Designing a nanobody against a Gimesia zinc-finger protein

The target is a transcription factor zinc-finger domain-containing protein from Gimesia, possibly just one domain of it: MFYYIEELCPICRTGLIGFRMCSDNKTIALLCDECGSVWLNFEEISVESALFPESPEYYVEQLQSSLALSTGAKWATKDEIDTAGFTNLIAGESDSISD

The starting nanobody, numbered sequentially like the target, is: QVQLVESGGGSVQAGGSLRLSCAASGNIDSIFRMGWFRQAPGKEREGVAALYVVVGRTYYADSVKGRFTVSLDNAKNTVYLQMNSLKPEDTALYYCAAAVPSRGFDFDIFGKYSYWGQGTQVTVSA

Predicted complex (target, then binder):
Amino acid sequence: MFYYIEELCPICRTGLIGFRMCSDNKTIALLCDECGSVWLNFEEISVESALFPESPEYYVEQLQSSLALSTGAKWATKDEIDTAGFTNLIAGESDSISD
Amino acid sequence: QVQLVESGGGSVQAGGSLRLSCAASGNIDSIFRMGWFRQAPGKEREGVAALYVVVGRTYYADSVKGRFTVSLDNAKNTVYLQMNSLKPEDTALYYCAAAVPSRGFDFDIFGKYSYWGQGTQVTVSA
Repeated sequence: MFYYIEELCPICRTGLIGFRMCSDNKTIALLCDECGSVWLNFEEISVESALFPESPEYYVEQLQSSLALSTGAKWATKDEIDTAGFTNLIAGESDSISD
Repeated sequence: QVQLVESGGGSVQAGGSLRLSCAASGNIDSIFRMGWFRQAPGKEREGVAALYVVVGRTYYADSVKGRFTVSLDNAKNTVYLQMNSLKPEDTALYYCAAAVPSRGFDFDIFGKYSYWGQGTQVTVSA
């Protein structure tokens, strides 16, 4: 199950922004499922605040953690989002988007 | 549909410079990332440079970092590759490519390009 926020991706203008459990299995970042733009501040989803980590690991220095599937990162579960305190940011869900 | 047309290829001596152009037309509003690729005879095609269209963020292969610069002219819908300090090993057919949104981002900045130009030849002599 893929959970997403209300805002559409401002970079590609069509992508859904999902909750990404980083490779540390603790930190949640926001990731566009289509173009790979990343946000760390859940209150500021803008072109100016977007990050584009380097392939292939998609490492984010500010988090000291990676977002790529190959590093063990994944789309966060409902329980992980709830535990992180972001339940109110969930705008919808999809079962057609997966790792 | 997106059409990409490269130009600016040619022959140059080592140490020289060339600027490649890639004019985009068609449904260009869907493009979020442009890339330059190259393929030398007998080798696999490799990513050279990429540019995120809206934010202007750029990436380079290690082999060209500091020598090549990718840029975009939004008014002309044209991406450029400025190639300086050229070496014989830069000899290749250079391609422009465009990425449009598609589900399942794969964490490869040089992956999932949907539209490709015909290529322009760059030849660098010793």

All structures and changes in binding described here are predictions, not measurements.

What does F107I do in the nanobody's CDR3? Phe107 packs against the target's Arg20, Leu31, Tyr58, Leu67 and Ala68, and its backbone hydrogen-bonds to Ser55. The mutation is computed to be unfavorable, so the starting design remains the incumbent, the best design so far. No reliable pose emerges. Isoleucine is hydrophobic too, but probably cannot fill the space of a flat ring.

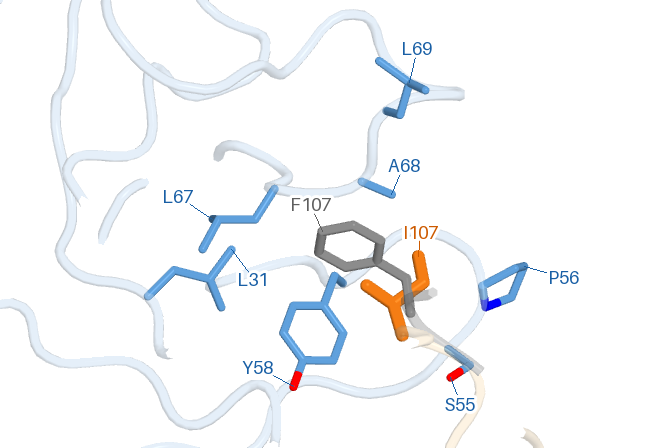
F107I near target Leu31, Tyr58 and Leu67, with the old side chain gray, the new one orange and target residues blue. Dashes in these pictures mark polar contacts in a single prediction; the discussion ignores those that don't recur across predictions.

What about F105Y, in the same loop? Phe105 lies against the target's Cys35, Gly36 and Tyr58 and shares a backbone hydrogen bond with Asp33. Adding the hydroxyl is computed to be unfavorable, and phenylalanine stays. The pose becomes uncertain; the polar tip may lack room or a partner.

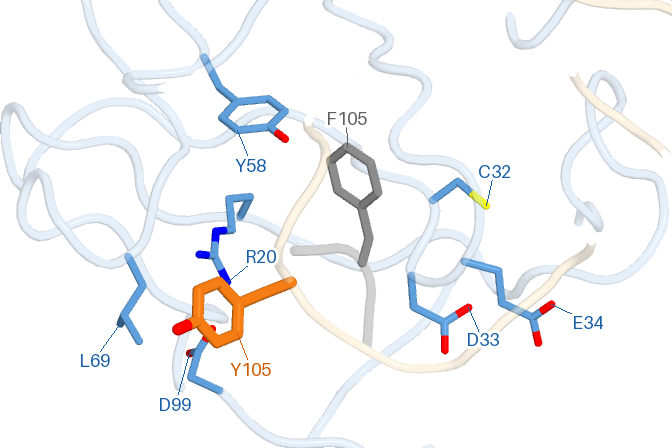
F105Y with target Asp33, Glu34 and Tyr58.

How does V54I fare in CDR2? Val54 touches Val47, on a target helix. The trial is computed to be neutral, leaving the incumbent unchanged. Isoleucine meets the same residue, and its extra carbon apparently finds nothing new.

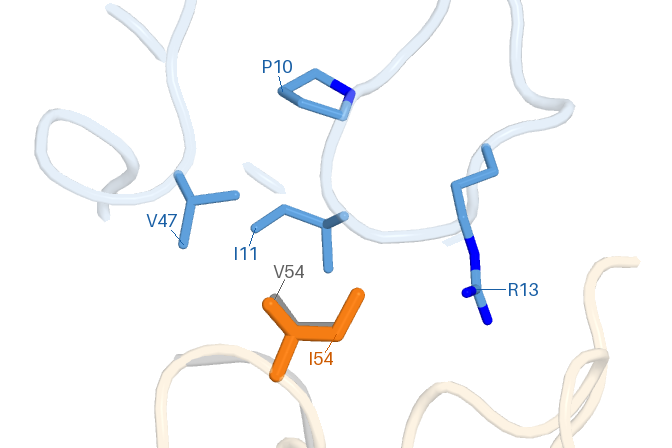
V54I with target Ile11, Arg13 and Val47.

What follows from Y52W? The nanobody's Tyr52, in CDR2, packs on the target's Phe52. The larger ring is computed to make little difference and is not adopted. Tryptophan keeps that contact, but the nanobody's Tyr59 loses both its packing on Phe52 and its hydrogen bond to that residue's backbone. Any gain may be offset by this loss.

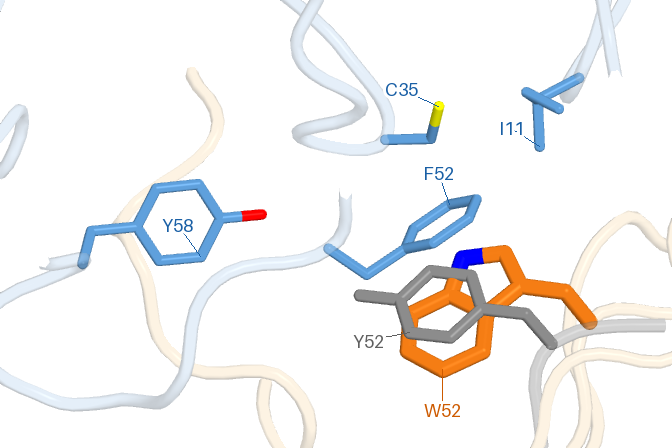
Y52W with target Cys35 and Phe52.

And V55S? This CDR2 valine rests against the target's Val47 and Phe52. Serine is computed to be unfavorable, so valine remains. The complex cannot be modelled with confidence, but a small polar group is plausibly a poor match for two greasy partners.

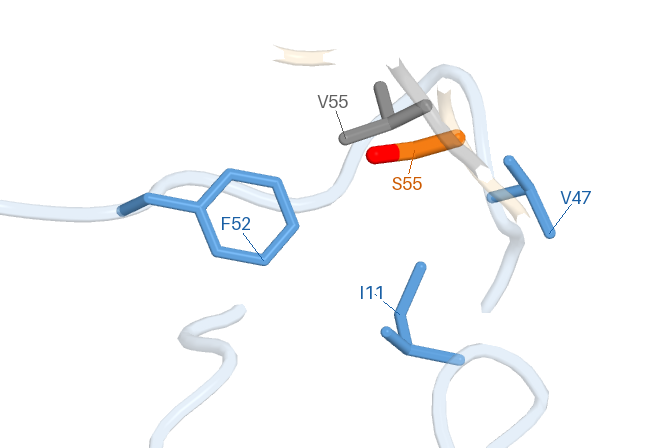
V55S with target Val47 and Phe52.

What happens with Y52R? The nanobody's Tyr52 sets its ring against the target's Phe52. This mutation is computed to be unfavorable and is dropped. With no dependable pose to inspect, the likely explanation is that a flexible, charged chain replaces aromatic packing poorly.

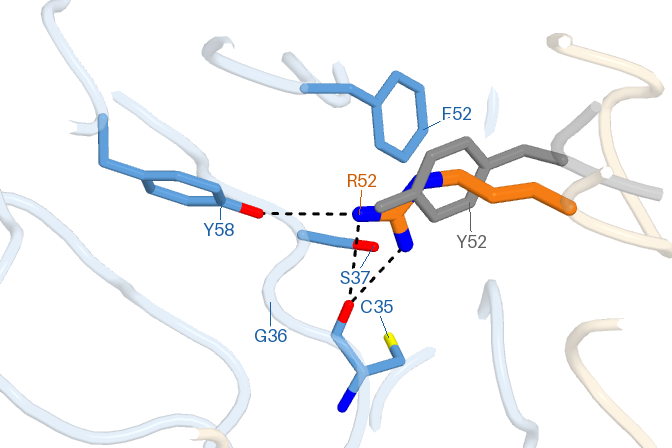
Y52R with target Cys35, Gly36 and Phe52.

Where does F107N lead? The nanobody's Phe107 sits among the target's Leu31, Tyr58, Leu67 and their neighbors. Asparagine is computed to be unfavorable, and the incumbent stands. Its placement is unresolved, though a short polar amide would presumably leave this largely hydrophobic site underfilled.

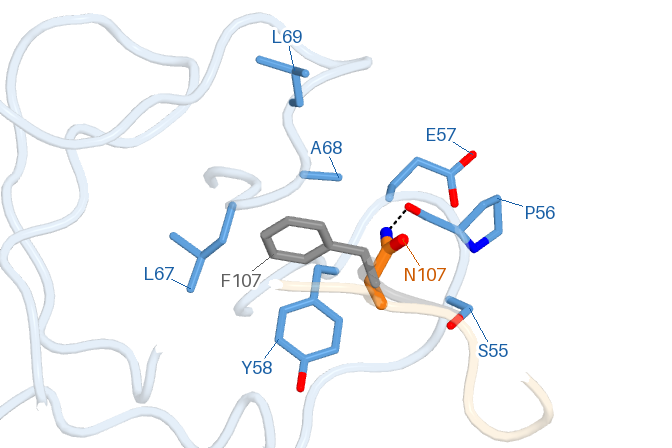
F107N with target Tyr58, Leu67 and Ala68.

What is the effect of Y52F? It removes the hydroxyl from the nanobody ring that meets the target's Phe52. The change is computed to be about neutral and is not kept. The ring may matter more than the hydroxyl, although the lack of a trustworthy pose makes that reading tentative.

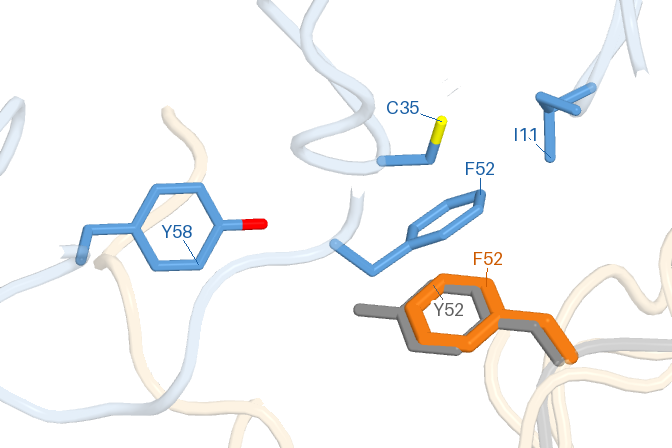
Y52F with target Cys35 and Phe52.

How does S102R play out in CDR3? Ser102 only grazes the target's Asp33 and Glu34. Arginine is computed to be neutral, so serine stays. The new side chain likewise just brushes the two acids and forms no salt bridge, a reminder that nearby opposite charges need not pair.

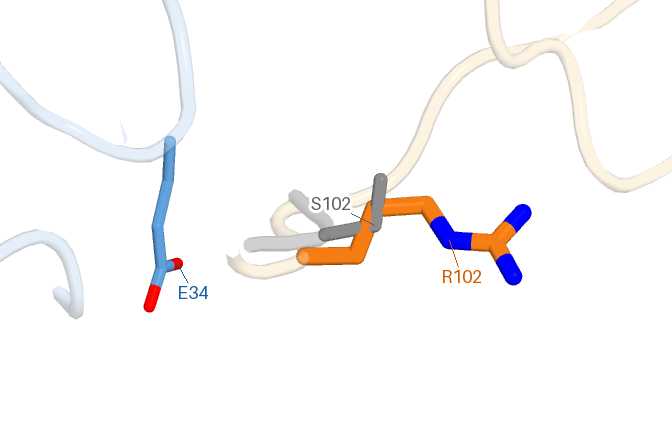
S102R with target Glu34.

What about V55P? The nanobody's Val55 touches both Val47 and Phe52 of the target. Proline is computed to be favorable, and this design becomes the incumbent. Pro55 packs only on Phe52 in this model, so added contact does not explain the gain. Its ring restricts the backbone and may hold CDR2 in a suitable shape.

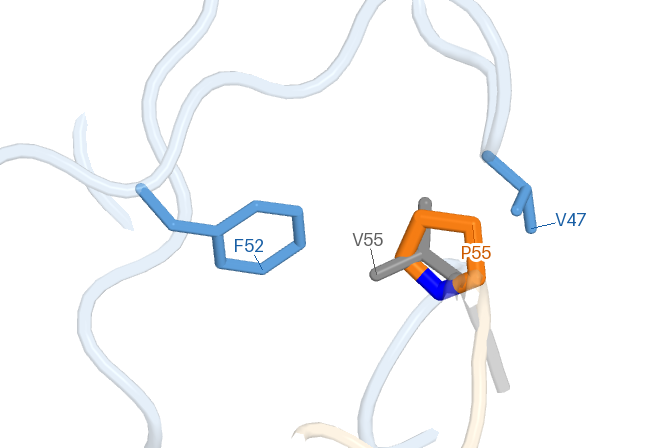
V55P with target Val47 and Phe52.

What does V54I do beside Pro55? The nanobody's Val54 still leans on the target's Val47. The trial is again computed to be neutral, and valine is retained. Ile54 reaches only Val47, so the extra bulk seems to go unused.

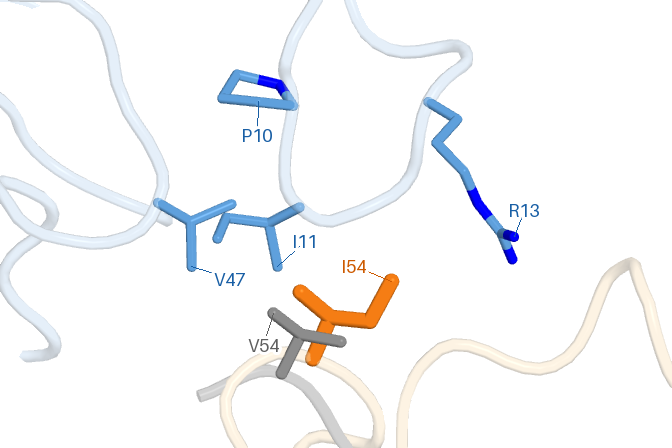
V54I with target Pro10, Ile11, Arg13 and Val47.

And P55I? The incumbent's Pro55 lies against the target's Phe52. Replacing it is computed to be unfavorable, so proline stays. The model gives no firm pose. Since isoleucine is also nonpolar, proline's advantage probably comes from its compact shape or rigidity.

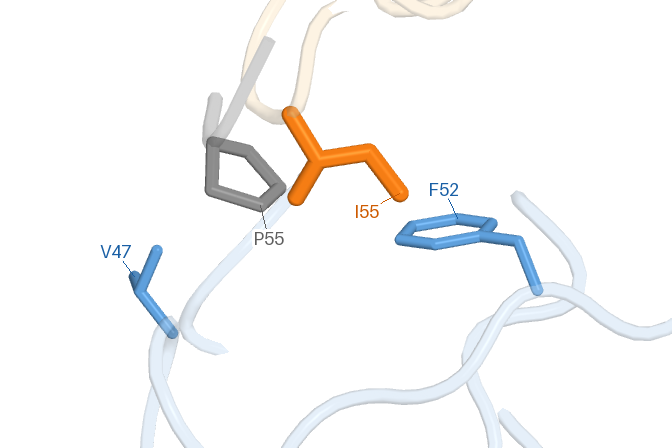
P55I with target Val47 and Phe52.

What comes of I109N in CDR3? Ile109 hydrogen-bonds through its backbone to the target's Ser55. The mutation is computed to be strongly unfavorable and is discarded. No credible pose results, and the known contact does not explain the loss, because asparagine has the same backbone. The hydrophobic side chain may help support the loop.

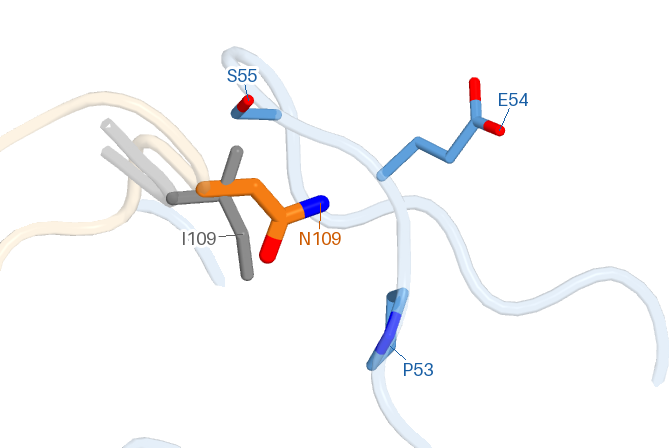
I109N with target Pro53, Glu54 and Ser55.

How does Y52W fare with Pro55 present? In this incumbent, the nanobody's Tyr52 packs on the target's Phe52 and hydrogen-bonds to the backbone of Cys35. This time tryptophan is computed to be favorable, and it joins Pro55 in a new incumbent. Trp52 keeps the Phe52 packing without the Cys35 bond, while the nanobody's Tyr59 again loses its hold on Phe52. These contacts do not account for the gain; perhaps the proline-containing loop seats the broad ring better.

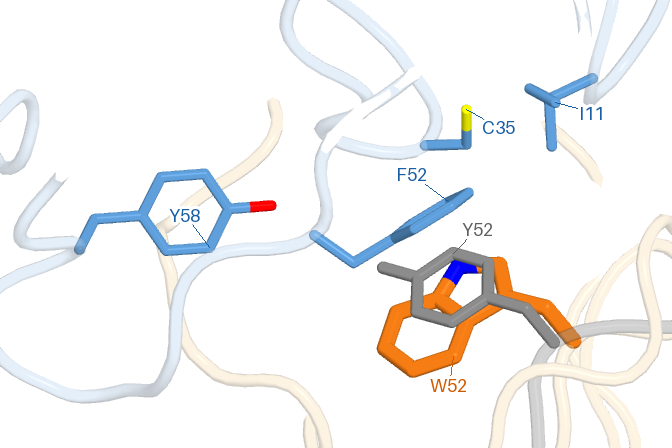
Y52W with target Ile11, Cys35 and Phe52.

What happens with P55A? Alongside Trp52, the nanobody's Pro55 touches both Val47 and Phe52 of the target. Alanine is computed to be unfavorable, and the incumbent holds. Ala55 keeps only Phe52, and the nanobody's Phe105 loses its packing on the target's Glu34. Less nonpolar surface and a looser backbone could both contribute.

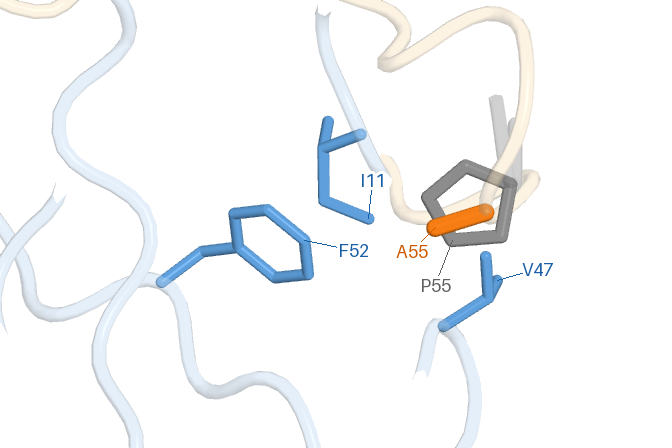
P55A with target Ile11, Val47 and Phe52.

What is the effect of S102G? The nanobody's Ser102 makes only glancing contact with the target's Asp33 and Glu34. Glycine is computed to be favorable and is carried forward. The backbones of Gly102 and neighboring Arg103 now hydrogen-bond to Glu34, although Gly104 gives up its backbone bond to Asp33. The nanobody's Pro101 also gains packing on the target's Thr14, and Trp52 bonds to the Cys35 backbone. Glycine's flexibility probably lets CDR3 settle around the glutamate.

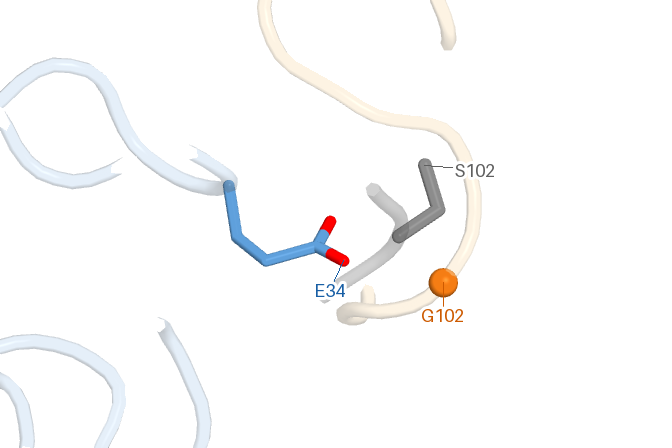
S102G with target Glu34.

What does P101W do next door? The nanobody's Pro101 packs against the target's Thr14 and Glu34. Tryptophan is computed to be highly unfavorable, so proline remains. The pose is too uncertain to read, but the bulky ring may crowd the target, and losing proline may disturb the turn beside Glu34.

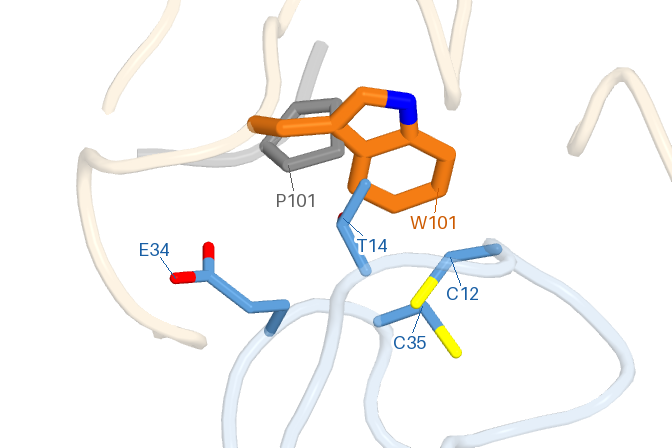
P101W with target Cys12, Thr14, Glu34 and Cys35.

Where does V54I lead with Trp52, Pro55 and Gly102 in place? The nanobody's Val54 still contacts just Val47 of the target. Here the mutation is computed to be favorable, and the incumbent takes it up. Ile54 now reaches the target's Ile11 and Arg13 as well. The changes at positions 52 and 102 may have brought that target loop within reach, though no trial separates their roles. A twice-neutral mutation can become useful in a new setting.

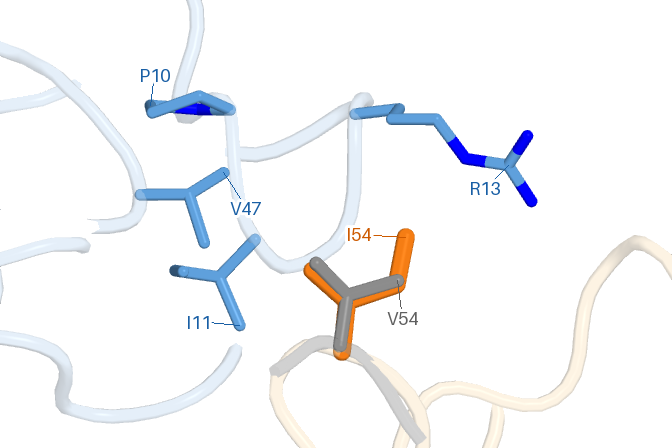
V54I with target Ile11, Arg13 and Val47.

And F107L? The nanobody's Phe107 still spans the target's Arg20, Leu31, Tyr58, Leu67 and Ala68. Leucine is computed to be very unfavorable and is rejected. Like isoleucine and asparagine, it yields no convincing pose, which suggests that this site needs the size and flatness of an aromatic ring.

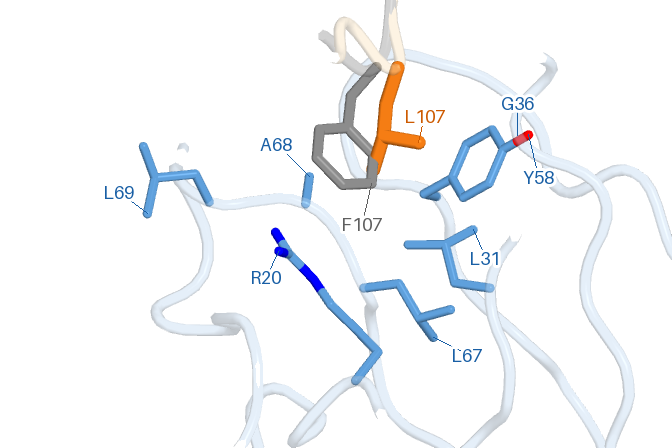
F107L with target Arg20, Leu31, Tyr58 and Leu67.

The best design overall carries Y52W, V54I, V55P and S102G. It is computed to be far more favorable than the start, with a confidently modelled interface.

Its sequence is: QVQLVESGGGSVQAGGSLRLSCAASGNIDSIFRMGWFRQAPGKEREGVAALWVIPGRTYYADSVKGRFTVSLDNAKNTVYLQMNSLKPEDTALYYCAAAVPGRGFDFDIFGKYSYWGQGTQVTVSA

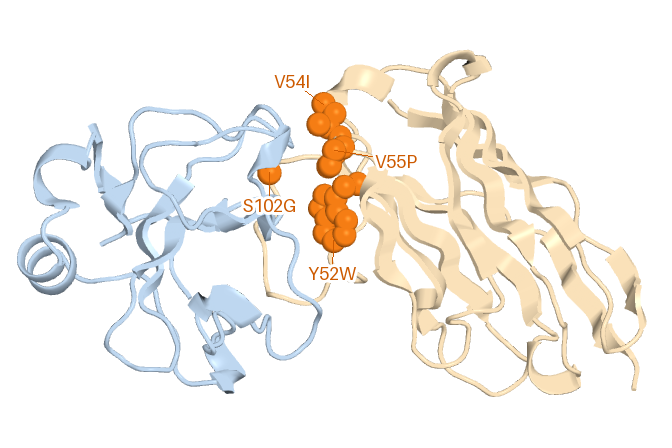
The final complex, with the target pale blue, the nanobody pale orange and side chains that differ from the start as orange spheres.

So what does this target want from a binder? In CDR3, the predictions favor Phe107 in the site around the target's Leu31, Tyr58 and Leu67, and Phe105 against Cys35, Gly36 and Tyr58. They favor compact Pro101 and flexible Gly102, with the backbone of residues 102 to 104 hydrogen-bonding to the target's Glu34, and hydrophobic Ile109 beside its Glu54 and Ser55.

In CDR2, they favor nonpolar packing: aromatic Trp52 on the target's Phe52, rigid Pro55 on Val47 and Phe52, and Ile54 reaching Ile11, Arg13 and Val47. The tryptophan and isoleucine help only once other mutations are present. The final model also has CDR1's Asp29 and Phe32 meeting the target's Arg13, Cys12 and Cys35, and a salt bridge from framework Lys65 to the target's Glu54, though no trial tests these.

The predictions argue against smaller, nonaromatic residues at nanobody position 107, a hydroxyl at 105, tryptophan at 101, asparagine at 109, arginine at 52, and serine, alanine or isoleucine at 55.